Researcher: How can a binder grip a site where greasy side chains sit among lysines and exposed backbone? Burying the greasy parts is favourable, but polar groups that lose their water need new partners.

Modeller: That is the problem on this target, the nickel-type superoxide dismutase maturation protease from Blastocatellia. Every structure and every effect on binding here comes from computed models of the complex, not from measurement.

Researcher: The target sequence is: MNGTLRKSTWQERLRFYSGFYFGFPRLRQLKIQGNSMSPTIEDGEIVLYVPRVEVKVGDIVLMPHPFKKSVKIVKRLSEIHPGGRLTLVGDNPAESTDSRTFGTISINSVQGRIECKW

The starting binder, a nanobody, is: EVQLVESGGGLVQTGDSLRLSCAASGSISDFYIVAWFRQAPGKQRELVARVAIDGSLLYADFAKVRFTISRDTAKQTVYLQMSSLRPEDTAVYYCAVDRNDRSYWGQGTQVTVSS

Here is the predicted structure of the unmutated complex.
Amino acid sequence: MNGTLRKSTWQERLRFYSGFYFGFPRLRQLKIQGNSMSPTIEDGEIVLYVPRVEVKVGDIVLMPHPFKKSVKIVKRLSEIHPGGRLTLVGDNPAESTDSRTFGTISINSVQGRIECKW
Amino acid sequence: EVQLVESGGGLVQTGDSLRLSCAASGSISDFYIVAWFRQAPGKQRELVARVAIDGSLLYADFAKVRFTISRDTAKQTVYLQMSSLRPEDTAVYYCAVDRNDRSYWGQGTQVTVSS
């Protein structure tokens, strides 16, 4: 498990603010709730993500909860299977509900990739 | 905020049945997923069975025929009915729930199956 998520650079923060101010941000902000990605991302931390991008094994991805679509979850992409099925795991297995519980998820459900924490 | 207490474990013989219970503080009707996991000595924790809020079920291959997960919302309790127990089922069994993408776990109950 990767135990850290890099912090944003000053250039990324400037790009986030300028994009937000002008209405076309490439990076988006998300406040993390829960401990499923601890210690990589702690409860209450703010992260930046890129919406609608290609993902690869090892990426941290944003998607809707499979049984409550209004709830967003953030998990690590552990495996990509034939037919675009994903195995997702939290970095904190003791406190993560993920593919070990809910099974594989369609790649079409991915809404973004986490790049860094603020 | 959610407390889970497992009970019903113990020492049994091969071929016996055993029902595990998991009492939850608060309403279990709001849990997106309710699950049983187990961890045998020297092994990683593994899913036994889960039921989602929409009623969908998932069982591990070893459990599909012999184990049944269920919920009783009136008693705020989750059950795991185990039958035809084998020595390889020896493990600590954990109840787990998912609510608002937060996981809550019990302390576990020991099941030991003698040959």
């Amino acid at each position: 498990m990767n135990g850290t998520l890099r912090k944003s650079t000053w250039q990324e923060r400037l790009r986030f603010y300028s994009g937000f101010y002008f209405g076309f941000p490439r990076l988006r902000q998300l406040k993390i709730q829960g401990n499923s990605m601890s210690p990589t991302i702690e409860d209450g931390e703010i992260v930046l993500y890129v919406p609608r991008v290609e993902v690869k094994v090892g990426d941290i991805v944003l998607m809707p909860h499979p049984f409550k679509k209004s709830v967003k979850i953030v998990k690590r992409l552990s495996e990509i299977h034939p037919g675009g099925r994903l195995t997702l795991v939290g970095d904190n297995p003791a406190e993560s509900t993920d593919s070990r519980t809910f099974g594989t998820i369609s790649i079409n459900s991915v809404q973004g990739r986490i790049e860094c924490k603020w | 905020e959610v407390q889970l207490v497992e009970s019903g474990g113990g020492l049994v013989q091969t071929g016996d049945s055993l029902r595990l219970s998991c009492a939850a503080s608060g309403s279990i009707s709001d849990f997106y997923i309710v699950a049983w996991f187990r961890q045998a000595p020297g092994k990683q924790r593994e899913l036994v069975a889960r039921v989602a809020i929409d009623g969908s079920l998932l069982y591990a291959d070893f459990a599909k025929v012999r184990f049944t997960i269920s919920r009783d919302t009136a008693k705020q309790t989750v059950y795991l009915q185990m039958s035809s127990l084998r020595p390889e089922d020896t493990a600590v069994y954990y109840c787990a729930v998912d609510r608002n993408d937060r996981s809550y776990w019990g302390q576990g109950t020991q099941v030991t199956v003698s040959s």

Numbering runs sequentially along each chain, not by an antibody scheme. Each step alters the template, meaning the best design so far. What does D54→Y in the binder's CDR2 do?

Modeller: It is predicted to impair binding severely. The aspartate rests against the target's F67, and although tyrosine might seem a natural partner for that ring, the variant cannot be placed reliably on the target.

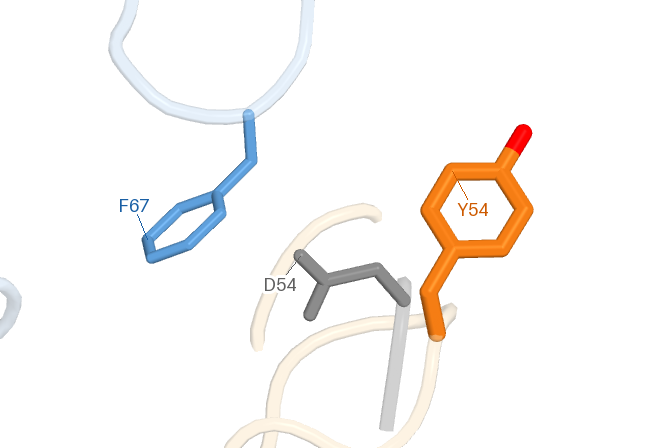
D54→Y laid onto the earlier pose, with the old side chain gray, the new one orange and the target's F67 blue. Each close-up shows one of several predicted models, with close polar atoms joined by dashes; the discussion ignores those that don't recur across predictions.

Researcher: And the smaller D54→T?

Modeller: That comes out behind too, less drastically. Its placement is also uncertain, so contacts offer no explanation. Perhaps aspartate's charge, or the turn it favours in CDR2, matters beside the target's F67.

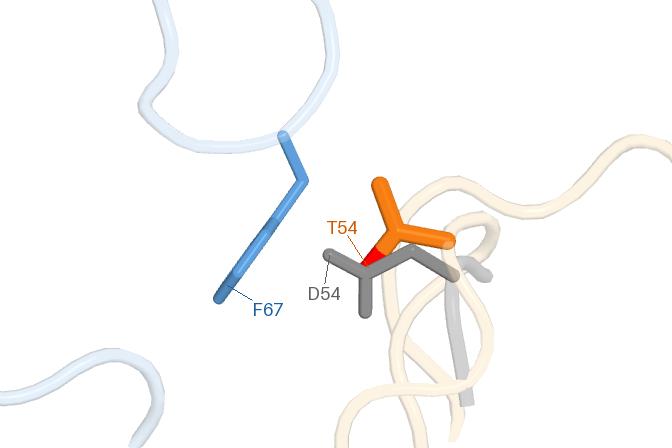
D54→T beside the target's F67.

Researcher: What about S103→R in CDR3?

Modeller: It is expected to reduce affinity. The serine touches the target's E95 and hydrogen-bonds to T97 and to the backbone of both. Arginine yields no trustworthy complex, possibly because a long, positively charged side chain fits poorly against this loop.

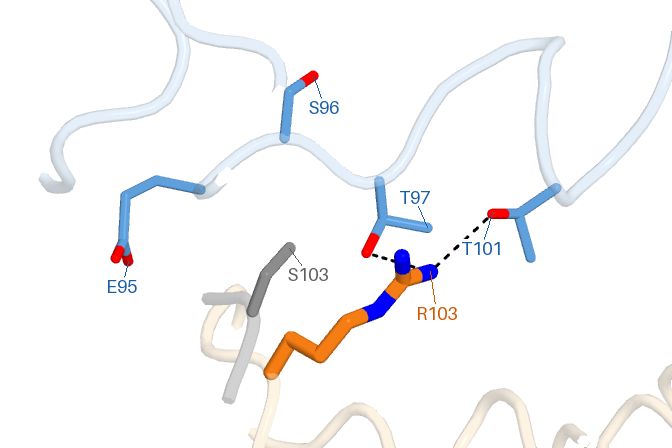
S103→R with target residues E95, S96, T97 and T101.

Researcher: How does I53→Y in CDR2 fare?

Modeller: It falls far behind in the prediction. Isoleucine lies against the target's F67, while tyrosine leaves the binding mode unresolved. The larger, more polar side chain may not fit there.

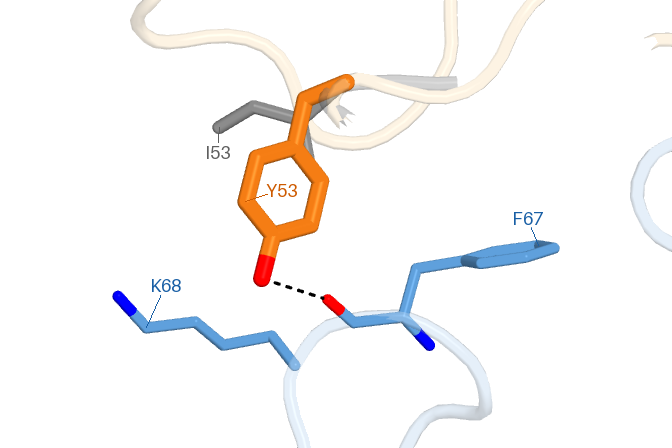
I53→Y near the target's F67 and K68.

Researcher: Suppose the change is D98→A, in CDR3.

Modeller: A large loss of affinity is expected. The aspartate hydrogen-bonds to the target's H65 and sits against T97. Alanine's methyl group cannot make that bond, which may be why no convincing arrangement emerges.

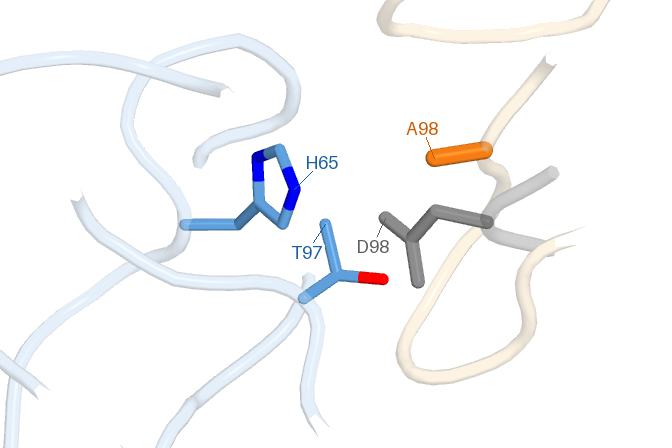
D98→A with the target's H65 and T97.

Researcher: In CDR1, what happens with Y32→R?

Modeller: It is predicted to be very harmful. Tyrosine covers the target's H65, K68 and V71, and with arginine the model finds no dependable fit. A positive charge so near that lysine is a plausible cause.

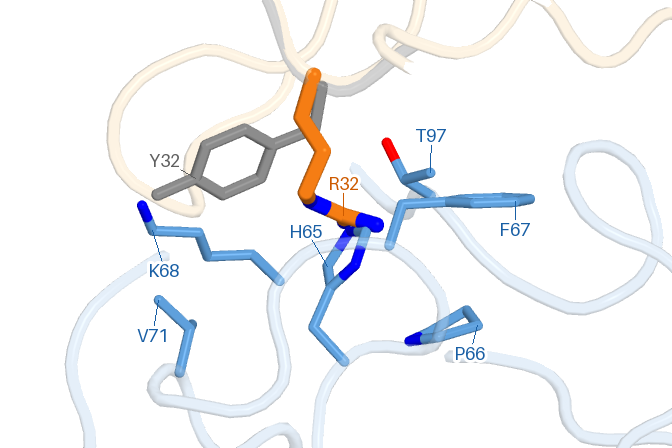
Y32→R laid onto the earlier pose, near target residues including H65, K68 and V71.

Researcher: And A35→Y, also in CDR1?

Modeller: This is predicted to impair binding greatly. Alanine only grazes the target's T101. The tyrosine variant has no reliable placement, so I can only infer that the ring lacks room.

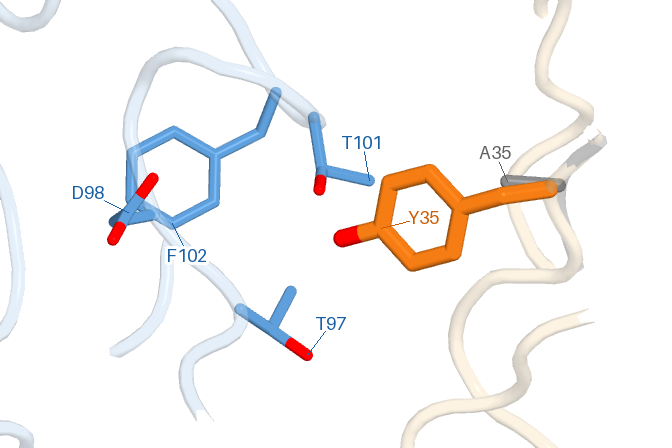
A35→Y laid onto the earlier pose, with the target's T97, D98, T101 and F102.

Researcher: Still from the starting sequence, what does S103→L do?

Modeller: It is predicted to improve binding, and it enters the template. Serine's hydrogen bonds to the target's E95 and T97 give way to leucine packing against S96, while the binder's I33 loses touch with the target's H65. Those bonds may have barely repaid the cost of displacing water. Set beside arginine, this suggests that bulk is acceptable here if it is nonpolar.

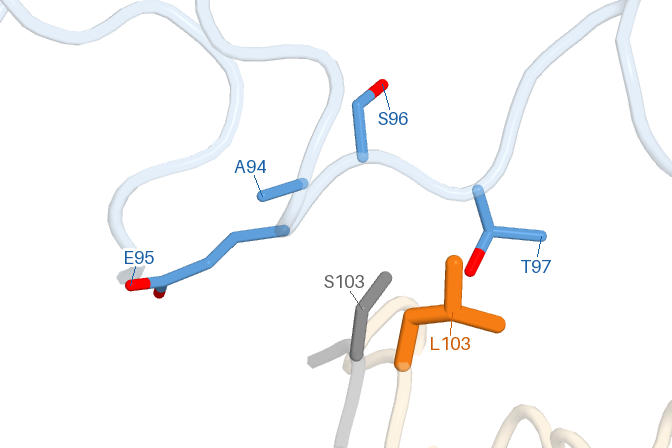
S103→L along the target's A94, E95, S96 and T97.

Researcher: What of I33→L in CDR1, which just moves a branch?

Modeller: It comes out behind the new template in the prediction. Both isomers touch the target's F67 and T101, but leucine trades F102 for T97, and the binder's I53 gains contact with F67. Isoleucine's shape seems better suited to reaching both target phenylalanines.

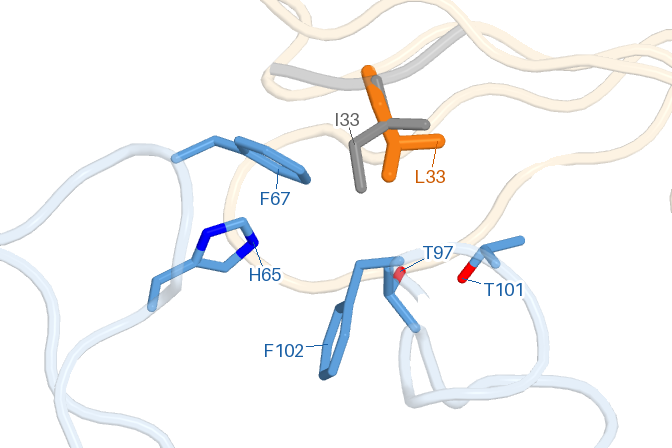
I33→L among the target's H65, F67, T97, T101 and F102.

Researcher: And D101→E in CDR3?

Modeller: Affinity is expected to drop. The aspartate leans on the target's I73 and forms a salt bridge with K75. Glutamate loses the bridge, touching V71 and I73 and bonding to the I73 backbone instead. Elsewhere, the binder's Y32 gains a hydrogen bond to the target's K68, and the binder's F37 leaves the target's T101. The extra methylene apparently carries the charge out of position.

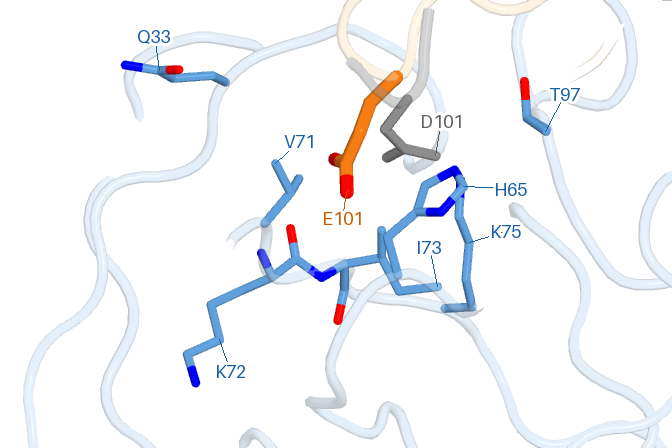
D101→E with target residues including V71, I73 and K75.

Researcher: How about D101→L?

Modeller: That is expected to reduce affinity sharply. Leucine could in principle suit the target's I73, but it cannot pair with K75, and no credible complex results. The missing charge is a likely reason.

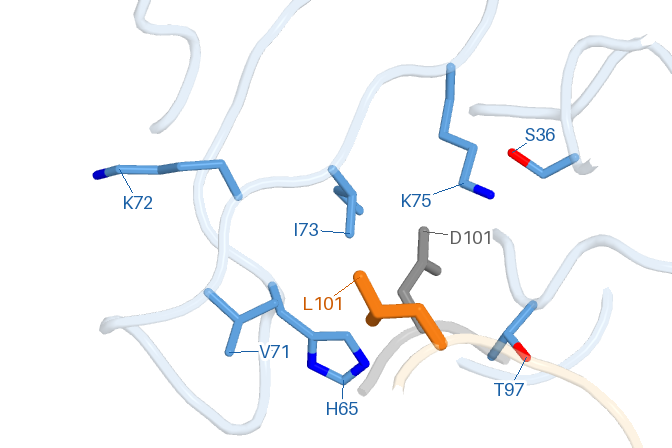
D101→L with target residues including I73 and K75.

Researcher: Back in CDR2, what does L58→K do?

Modeller: It comes out ahead in the prediction and joins L103 in the template. Leucine brushes the target's T101, F102 and G103, whereas lysine only skims T101. Meanwhile the binder's I53 gains contact with the target's F67, and its L103 with the target's E95. Lysine's own contacts don't explain the gain, so the effect may be indirect.

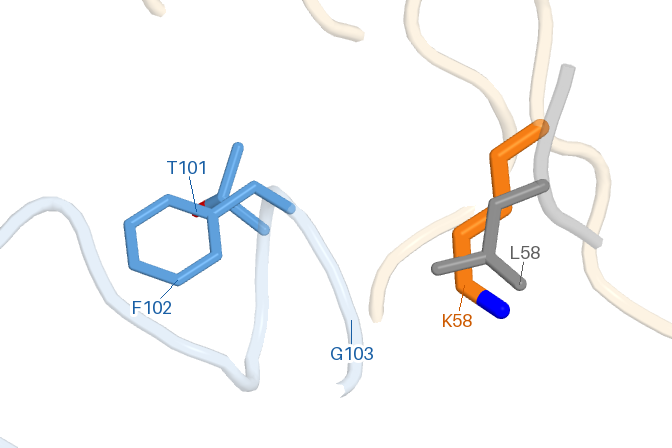
L58→K near the target's T101, F102 and G103.

Researcher: On that template, what about D101→M?

Modeller: It is predicted to be strongly harmful. Methionine touches the target's V71, giving up both the I73 contact and the K75 salt bridge. Glutamate, leucine and methionine all trail aspartate, which suggests that this spot needs a negative charge on a short side chain.

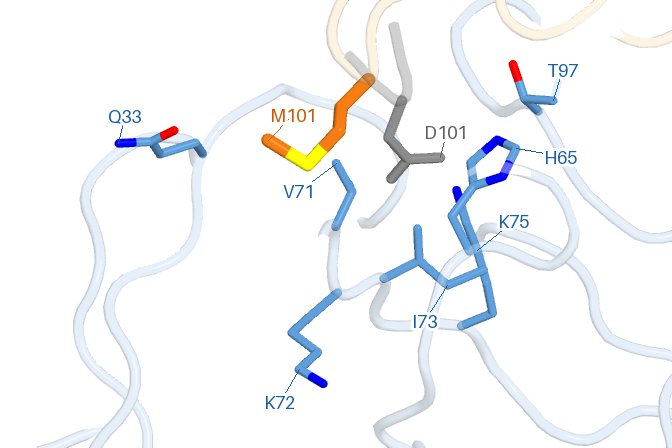
D101→M with target residues including V71, I73 and K75.

Researcher: What is the outcome of Y32→L in CDR1?

Modeller: It is expected to enhance affinity, so the template now carries it with K58 and L103. Leucine keeps the contacts with the target's H65 and K68 but releases V71. The binder's N100 then settles against that valine and hydrogen-bonds to the target's K68. A smaller, uncharged side chain may let CDR3 approach, without the repulsion that arginine could bring.

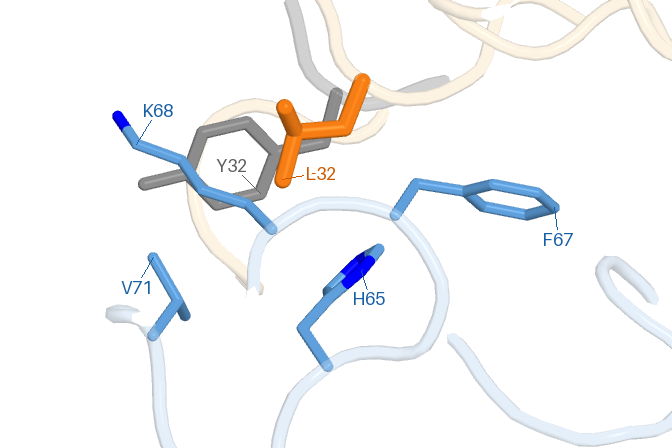
Y32→L with the target's H65, F67, K68 and V71.

Researcher: And R50→F in CDR2?

Modeller: This step is predicted to impair binding. Arginine lies against the target's T101 and hydrogen-bonds to the backbone of T101 and F102, in a helical stretch. Phenylalanine touches both residues and F67, but makes no such bonds. Around it, the binder's I53 and S56 replace D54 against the target's F67, and the binder's L32 reaches the target's V71. The binder's I33 loses the target's F102, and its N100 loses the bond to K68. The added packing seems not to repay the lost hydrogen bonds.

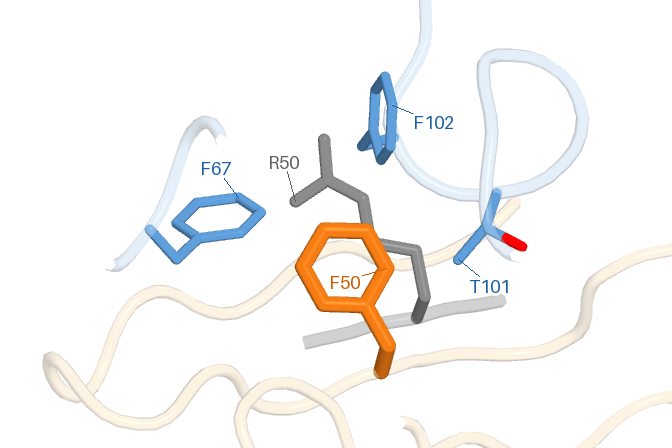
R50→F with the target's F67, T101 and F102.

Researcher: What does V34→L in CDR1 do?

Modeller: It is predicted to be harmless, with no clear benefit, so valine stays. Neither side chain makes a consistent contact with the target.

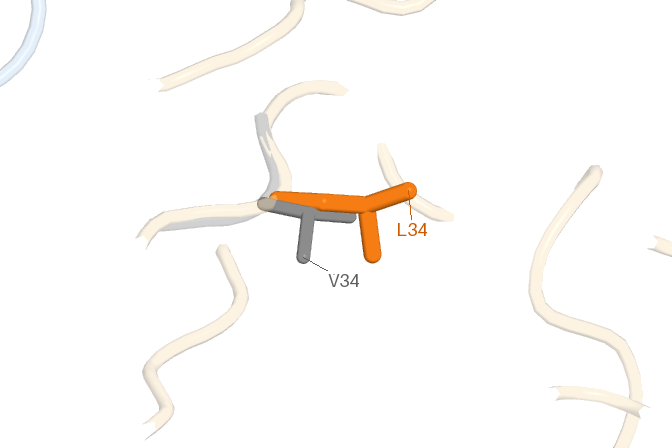
V34→L, with no target residue close enough to draw.

Researcher: And I28→L, in the same loop?

Modeller: The prediction puts it about level with the template, which keeps isoleucine. Neither residue engages the target steadily, which probably explains the indifference.

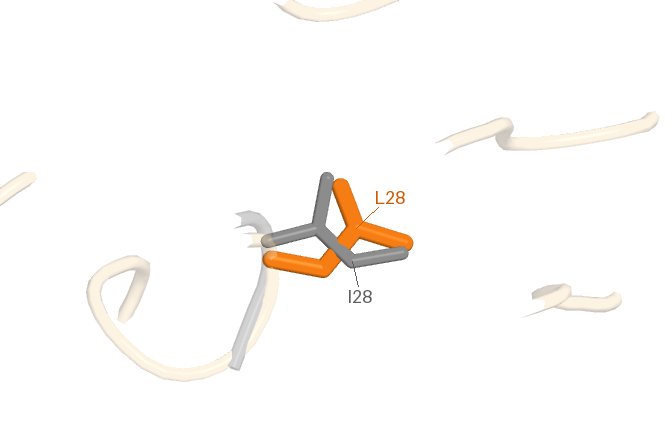
I28→L, with no target residue near enough to show.

Researcher: Which design is best overall?

Modeller: The one carrying Y32→L + L58→K + S103→L. It comes out far ahead of the start in the prediction, and its interface is modelled with confidence.

Its sequence is: EVQLVESGGGLVQTGDSLRLSCAASGSISDFLIVAWFRQAPGKQRELVARVAIDGSLKYADFAKVRFTISRDTAKQTVYLQMSSLRPEDTAVYYCAVDRNDRLYWGQGTQVTVSS

Researcher: Against that template, how does D98→W in CDR3 fare?

Modeller: It is predicted to impair binding severely, so the design stands. The aspartate hydrogen-bonds to the target's H65 and T97, while tryptophan leaves no dependable complex. Since a small and a large replacement both fare badly, the carboxylate's bonds probably matter more than size.

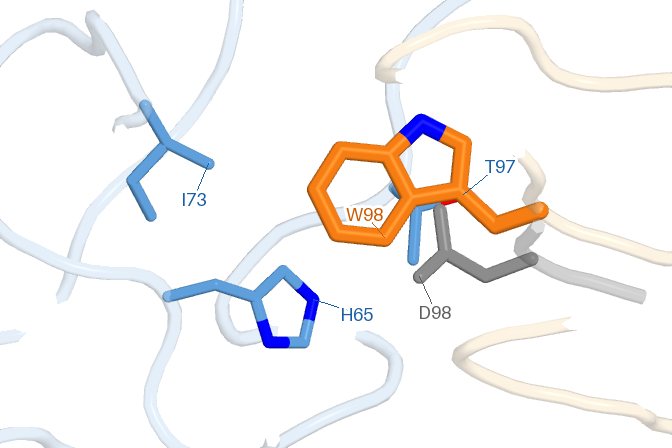
D98→W with the target's H65, I73 and T97.

Researcher: How does the whole design sit on the target?

Modeller: In the model, all three CDRs engage it, and the framework's W105 hydrogen-bonds to the backbone of the target's A94.

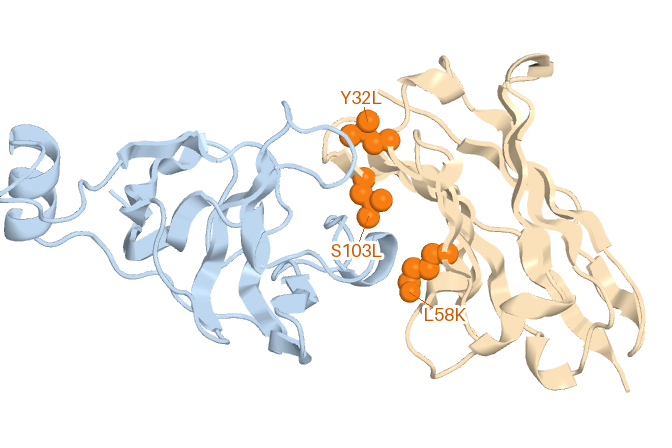
The whole final complex, with the target pale blue, the binder pale orange and the side chains that differ from the start as orange spheres.

Researcher: So what does this target want from a binder?

Modeller: The predictions favor well-placed polar anchors: the binder's D98 for the target's H65 and T97, its D101 for K75, and its R50 for the backbone of T101 and F102. Around the target's F67, they favor keeping the binder's I33, I53 and D54. They prefer leucine at binder position 32, against the target's H65 and K68, and at 103, against E95 and S96, with lysine at the peripheral position 58. They disfavor arginine at binder positions 32 and 103, tyrosine at 35, 53 and 54, lengthening the acid at 101, and trading any of those charged anchors for a hydrophobic side chain.